Substitutions in a nanobody designed against an ankyrin repeat protein

The target was the mammalian protein listed as cDNA FLJ38764 fis, clone KIDNE2014298, highly similar to Ankyrin repeat domain-containing protein 10.

Target sequence: MSAAGAGAGVEAGFSSEELLSLRFPLHRACRDGDLATLCSLLQQTPHAHLASEDSFYGWTPVHWAAHFGKLECLVQLVRAGATLNVSTTRYAQTPAHIAAFGGHPQCLVWLIQAGMASA

Starting nanobody (both chains numbered sequentially): QVQLVESGGGLVQAGDSLRLSCAASGRTFSIKAVAWFRQAPGKEREFVAAISISSGTTYYADSVRGRFTISKDNAKNTVNLRMNSLKSEDTAIYYCAASDGLDPRYIEEAIMYSYWGQGTQVTVSS

All structures and binding effects described here were computed rather than measured and remain predictions, however plausible.

The first mutant was D100E, in CDR3 of the binder. D100 lay against target F68 and K70, formed a salt bridge with K70 and made a backbone hydrogen bond to target H104. Predicted binding was essentially unchanged, and the starting design remained the current lead. The longer glutamate kept the salt bridge and hydrogen bond but lost the close packing, which apparently mattered little.

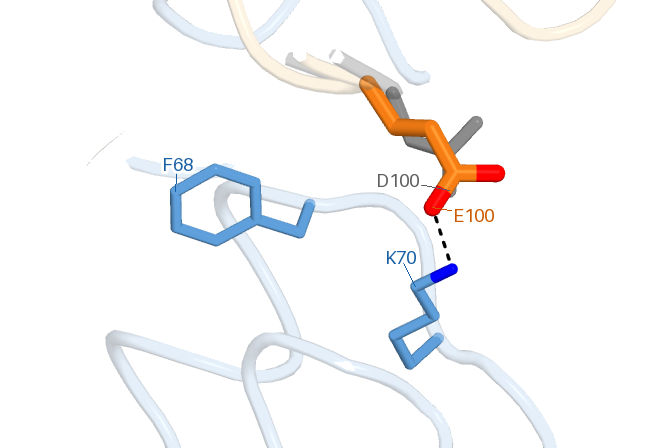
D100E near target F68 and K70, with the old side chain in gray, the new one in orange and target residues in blue. Only one of the repeated predictions is pictured each time, with dashes for its possible hydrogen bonds; the text follows the consensus of the predictions, so the two can differ.

G101Y/M112I altered two CDR3 positions. G101 grazed target H67, F68, G102 and H104, while M112 rested on an aromatic patch formed by target Y57, W59, W64 and F68. The pair was predicted to diminish binding sharply, and no reliable bound structure emerged. A tyrosine may not fit where glycine approached the target, or branched isoleucine may follow the aromatic surface less well than flexible methionine. The two effects could not be separated.

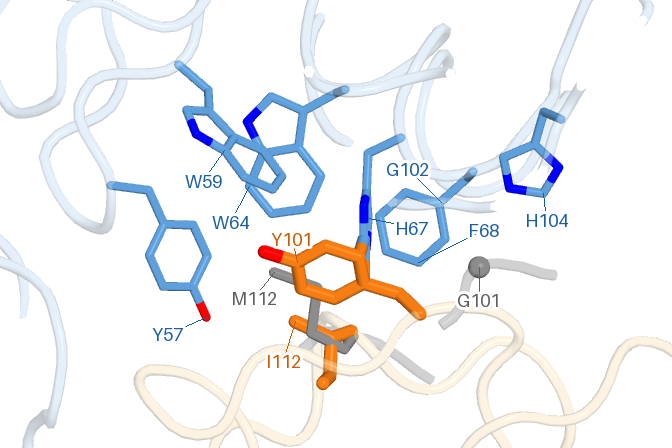
G101Y/M112I with target Y57, W59, W64, H67, F68, G102 and H104.

In S99Y/Y106N, both in CDR3, the original serine made only glancing contact with target F68, and the original tyrosine leaned on target Y57 and W59. The calculation strongly disfavored this mutant. Its placement on the target was too uncertain to assign contacts, so crowding at position 99 and loss of the ring at 106 both remained possible explanations.

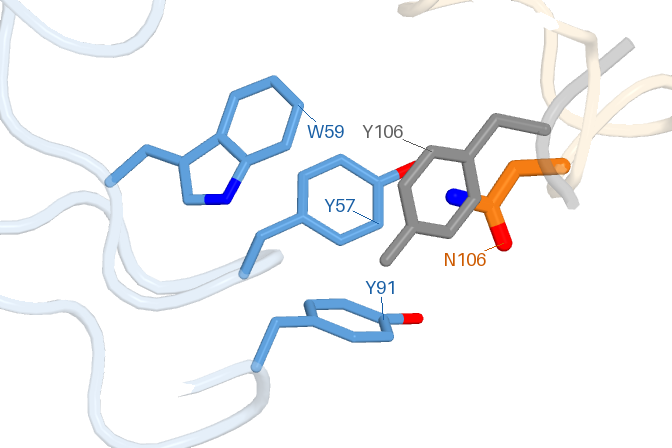
Y106N with target Y57, W59 and Y91.

L102H/R105S replaced two CDR3 residues at the margin of the interface. L102 brushed target H67, F101 and G102, and R105 brushed target Q93 and F101. Together the substitutions were predicted to diminish binding. H102 no longer reached F101, and S105 made no persistent contact. Withdrawal of both residues from that ring may have contributed, although such faint contacts explain the result only weakly.

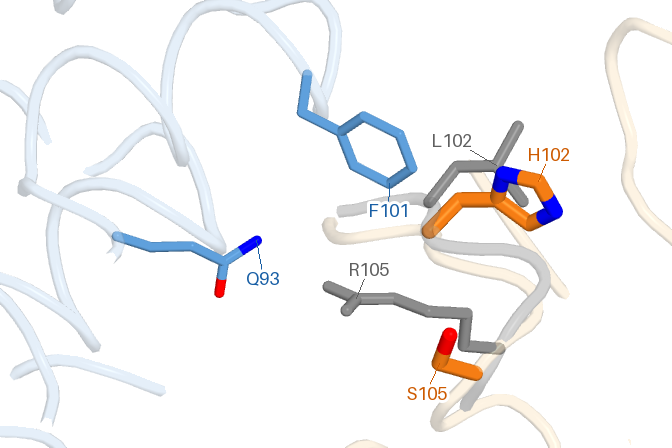
L102H/R105S with target Q93 and F101.

T57S/L102V combined a substitution at T57 in CDR2, which had no lasting contact with the target, with another at the peripheral L102. The calculation had no clear preference, and the mutant was not retained. S57 also stayed clear of the target, while V102 touched target H67, F101 and G102 as lightly as leucine had.

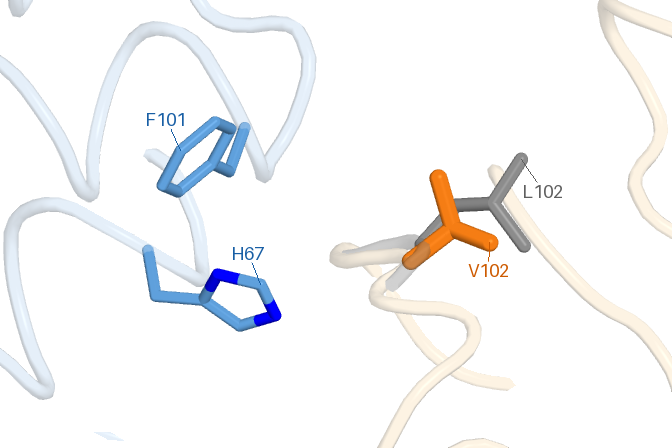
L102V with target H67 and F101.

L102V was then examined alone, shortening the side chain that skimmed target H67, F101 and G102. Binding was predicted to stay about the same. Valine preserved those light contacts, and binder R105 gained a hydrogen bond to target Q93 without evident benefit. The extra length of leucine therefore seemed dispensable.

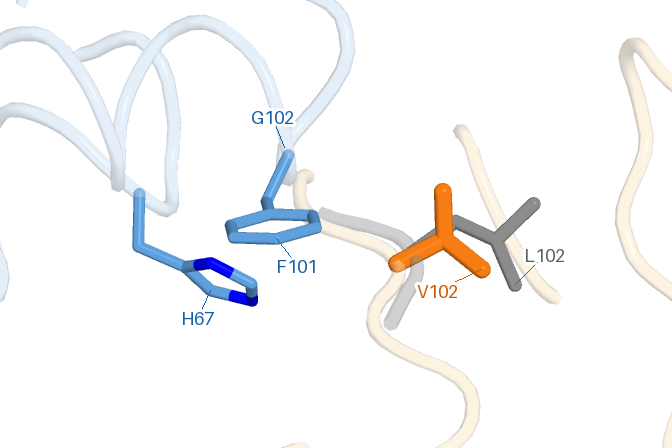
L102V with target H67, F101 and G102.

L102N/Y115K placed a polar amide at the same marginal site and a lysine at CDR3 position 115, where tyrosine had just reached target K70. This mutant was neither favored nor disfavored. N102 grazed target F101, G102 and G103, and K115 had no stable contact. Binder Y106 gained a hydrogen bond to target Q93, while binder S114 lost hydrogen bonds to target R31 and D32 and instead lay against R31. These small shifts may have offset one another.

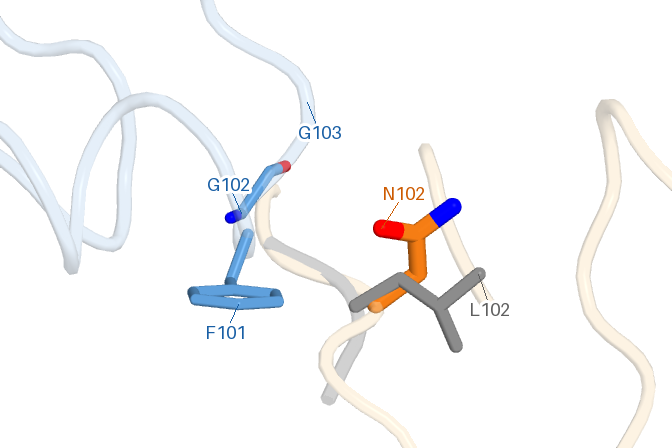
L102N with target F101, G102 and G103.

L102S/S114R paired a smaller residue at the lightly engaged position 102 with a much larger one at 114. S114, in CDR3, had hydrogen-bonded to the backbone of target R31 and to the side chains of R31 and D32. The calculation disfavored the combination. S102 kept the faint contacts of leucine, but R114 merely rested against D32, with no salt bridge. Binder D100 also lost its packing on target K70, although binder Y106 gained a hydrogen bond to target Q93. A bulky cation may sit poorly beside R31, but neither substitution was tested alone.

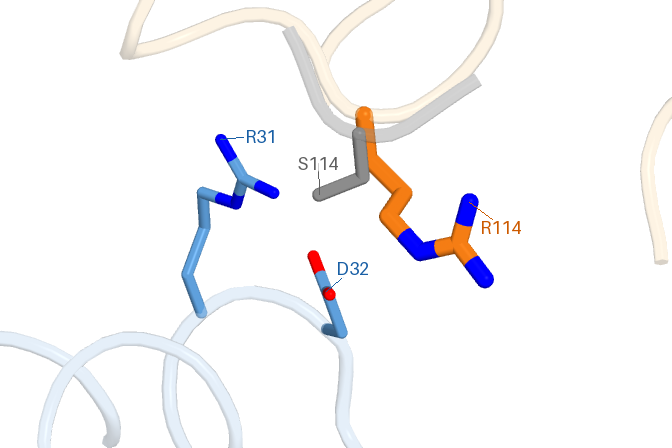
S114R with target R31 and D32.

R105V/Y113H changed CDR3 residues that only skirted the target, R105 at Q93 and F101 and Y113 at R31. Little change in binding was predicted, and the starting design was kept. V105 made no steady contact, whereas H113 formed a backbone hydrogen bond to R31 and binder M112 gained contact with target H67. Perhaps balancing these gains, binder D100 lost its packing on target K70 and its hydrogen bond to target H104, and binder S114 lost a hydrogen bond to R31.

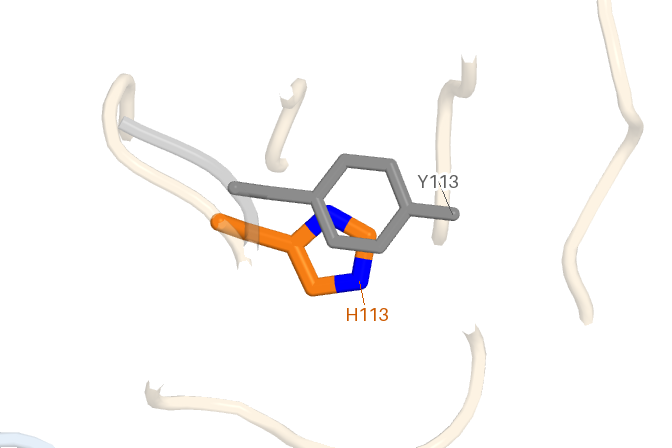
Y113H, with no target residue near enough to be drawn.

Y106N was next introduced by itself, removing the ring that lay on the target loop residues Y57 and W59. It was predicted to boost binding and became the current lead. N106 retained contact with Y57 alone, binder M112 drew away from W59, and binder S114 lost a hydrogen bond to target R31. These losses do not explain the gain, though a smaller residue may have let CDR3 settle more comfortably. The result also pointed to S99Y, alone or in combination, as the likely problem in S99Y/Y106N.

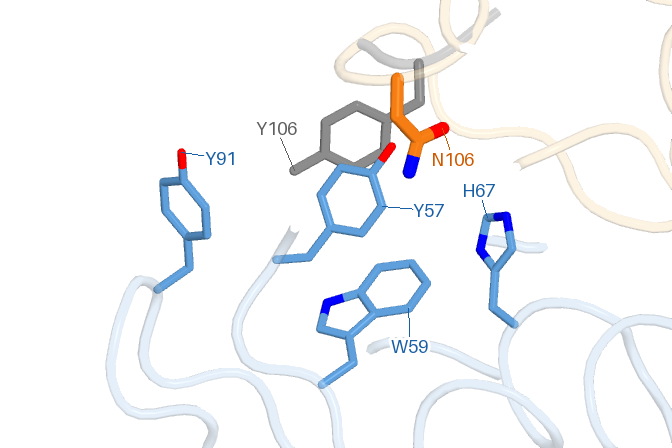
Y106N with target Y57, W59, H67 and Y91.

On this background, L102V/S114A shortened the leucine bordering target H67, F101 and G102 and removed the hydroxyl of S114. That serine had hydrogen-bonded to the backbone of target R31 and to target D32, against which it also lay. Diminished binding was predicted. V102 behaved like leucine, while A114 made no hydrogen bonds and simply rested on R31. Because L102V had been neutral earlier, the lost polar contacts were the likelier cause, at least in this background.

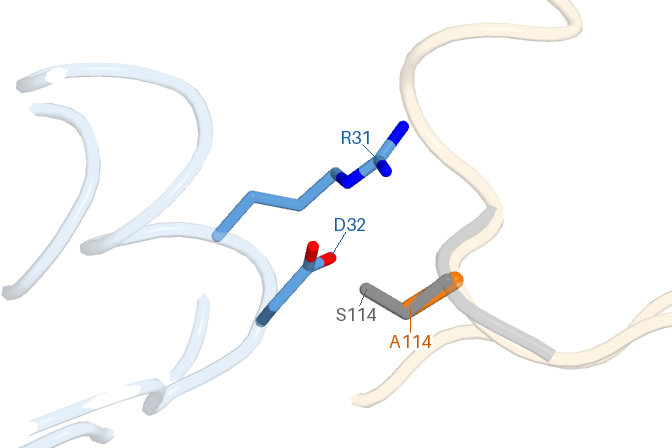
S114A with target R31 and D32.

E109D/A110V altered adjacent CDR3 residues, of which E109 had only fleeting contact with target Y57 and A110 had no consistent partner. The calculation favored the pair, and it was carried into the current lead. D109 formed a hydrogen bond to Y57, V110 edged up to target S16, and binder I111 gained contact with target L20. The shorter acid may have been better placed for the tyrosine, and valine may have added nonpolar surface beside the helix carrying S16 and L20. Their separate contributions were unknown.

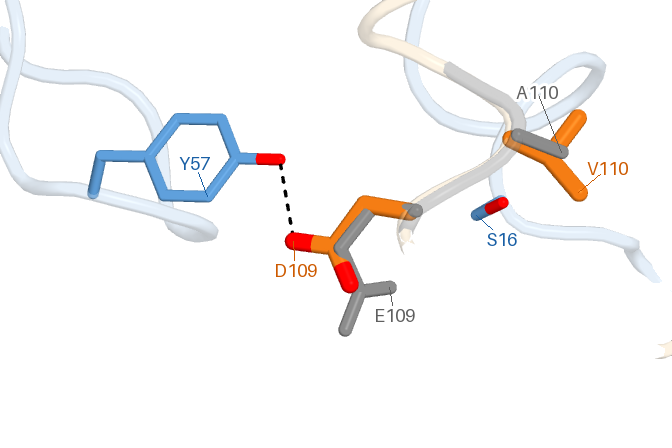
E109D/A110V with target S16 and Y57.

L102M put a longer, more flexible side chain where leucine brushed target H67, F101 and G102. It left predicted binding about where it was and was not adopted. Methionine made the same slight contacts, consistent with a rim position that offered no pocket to fill.

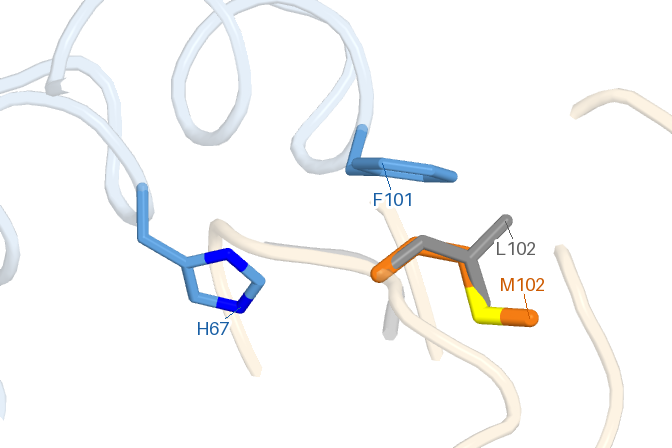
L102M with target H67 and F101.

D100S/L102V again shortened the peripheral leucine and also removed the acid at 100. D100 still lay against target F68 and K70, with a salt bridge to K70 and a backbone hydrogen bond to target H104. The mutant was predicted to boost binding and became the current lead. S100 gave up the salt bridge, kept the bond to H104 and added one to the backbone of F68, while V102 made the usual light contacts. A small hydroxyl may suit this site better than a carboxylate, which is costly to strip of water. The earlier neutrality of L102V suggested a larger role for D100S, but that substitution was never isolated.

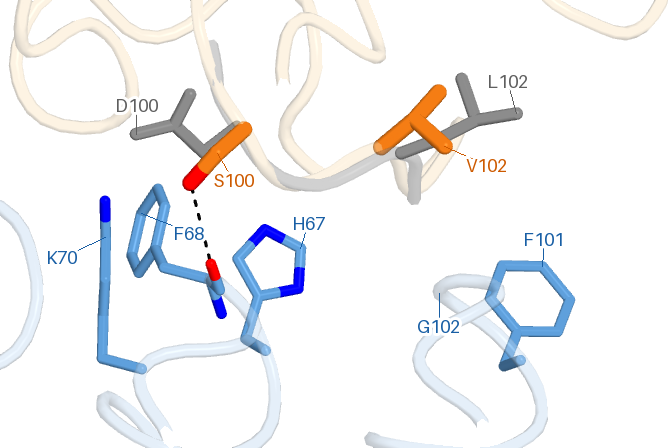
D100S/L102V with target H67, F68, K70, F101 and G102.

V110T/I111V made one CDR3 residue more polar and its neighbor smaller. V110 by then rested on target E17. I111 nestled among target S16, E17, L20, F56 and Y57 and made a backbone hydrogen bond to target R31. The calculation disfavored this mutant. T110 only grazed S16, E17 and R31, V111 lost E17 while keeping its other partners, and binder S114 lost a hydrogen bond to R31. Looser packing against the target helix was a plausible cause.

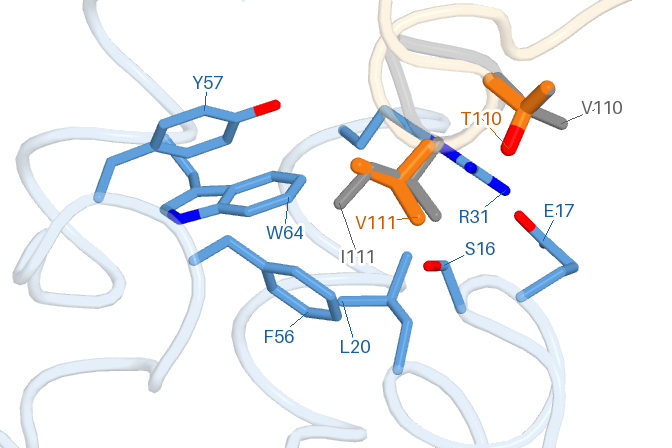
V110T/I111V with target S16, E17, L20, R31, F56, Y57 and W64.

S52T/S114A changed a CDR2 serine with no regular target contact and the CDR3 serine that hydrogen-bonded to target R31 and D32. No appreciable effect on binding was predicted, and the current lead stood. T52 remained away from the target, and A114 traded the hydrogen bonds for packing against R31.

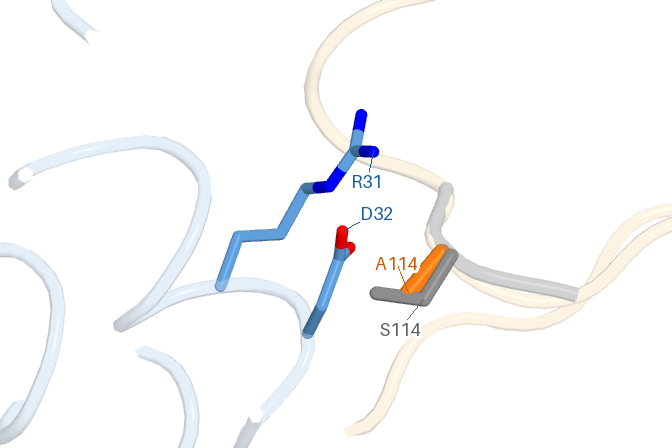
S114A, as modelled in the double mutant, with target R31 and D32.

S114A alone removed the same hydroxyl and its links to target R31 and D32. The calculation rated it about level with the current lead, which was kept. Alanine again lay against R31. The hydrogen bonds thus appeared dispensable here, in contrast to the earlier L102V/S114A result, perhaps because the intervening substitutions had secured CDR3 elsewhere.

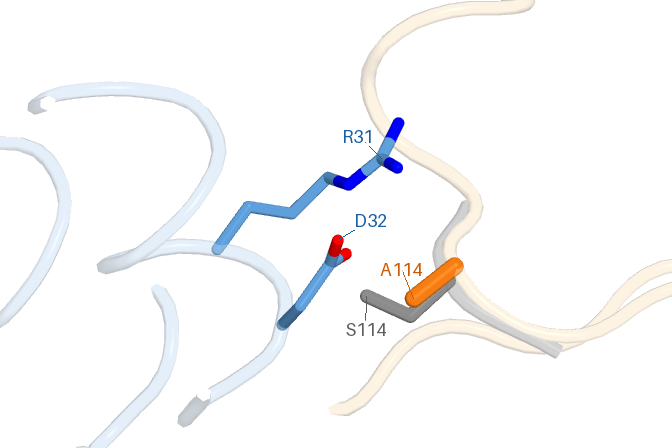
S114A alone with target R31 and D32.

V102T/I111V added a hydroxyl at the position skimming target H67, F101 and G102 and trimmed the isoleucine seated among target S16, E17, L20, F56 and Y57. The pair was predicted to diminish binding and was not retained. T102 kept the contacts of valine, whereas V111 again lost E17. Both mutants containing I111V were disfavored, suggesting that the site needed the full length of isoleucine, although each carried a second substitution.

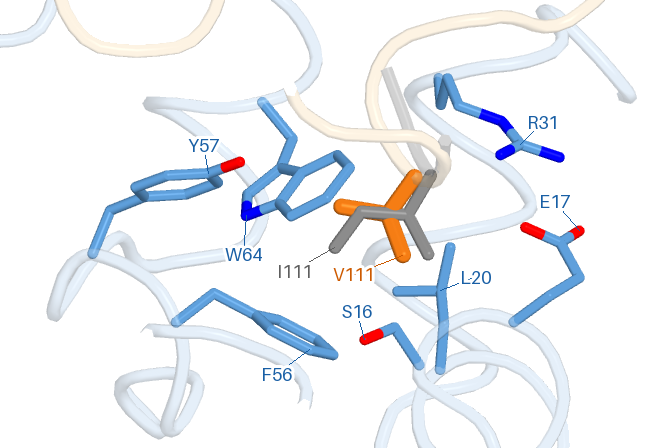
I111V with target S16, E17, L20, R31, F56, Y57 and W64.

The best design overall was D100S/L102V/Y106N/E109D/A110V. The calculation favored it over the starting nanobody by a large margin and modelled its interface with confidence.

Final sequence: QVQLVESGGGLVQAGDSLRLSCAASGRTFSIKAVAWFRQAPGKEREFVAAISISSGTTYYADSVRGRFTISKDNAKNTVNLRMNSLKSEDTAIYYCAASSGVDPRNIEDVIMYSYWGQGTQVTVSS

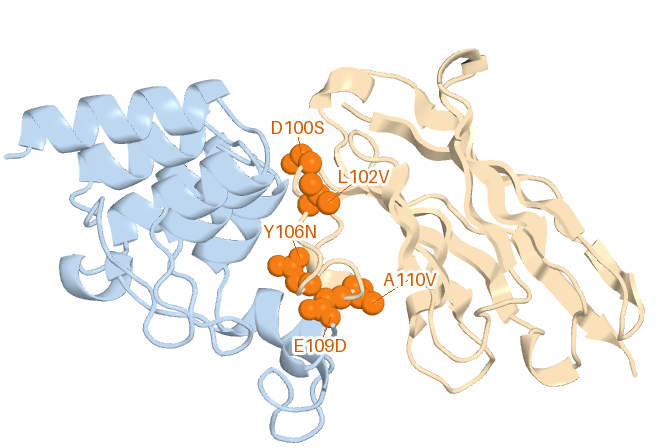
The final complex, with the target in pale blue, the binder in pale orange and side chains that differ from the start as orange spheres.

Overall, the predictions favored an interface carried by CDR3 and centered on nonpolar residues at binder positions 111 and 112. Isoleucine at 111 fitted against target S16, E17, L20, F56 and Y57, and methionine at 112 covered target Y57, W64 and F68, with valine at 110 resting on target E17. Compact polar residues were preferred around this core: serine at 100 for the backbone of target F68, and asparagine at 106 and aspartate at 109 for target Y57. Position 114 suited a small residue beside target R31 and D32, with serine safer than alanine. Binder K32, E44, D103 and P104 also made contacts but were not varied.

Position 102 accepted leucine, valine or methionine, and neither a salt bridge to target K70 nor a ring at 106 was required for predicted binding. The predictions argued against tyrosine at binder 99 or 101, valine at 111, isoleucine at 112 and arginine at 114, with the caveat that each was seen only alongside another substitution.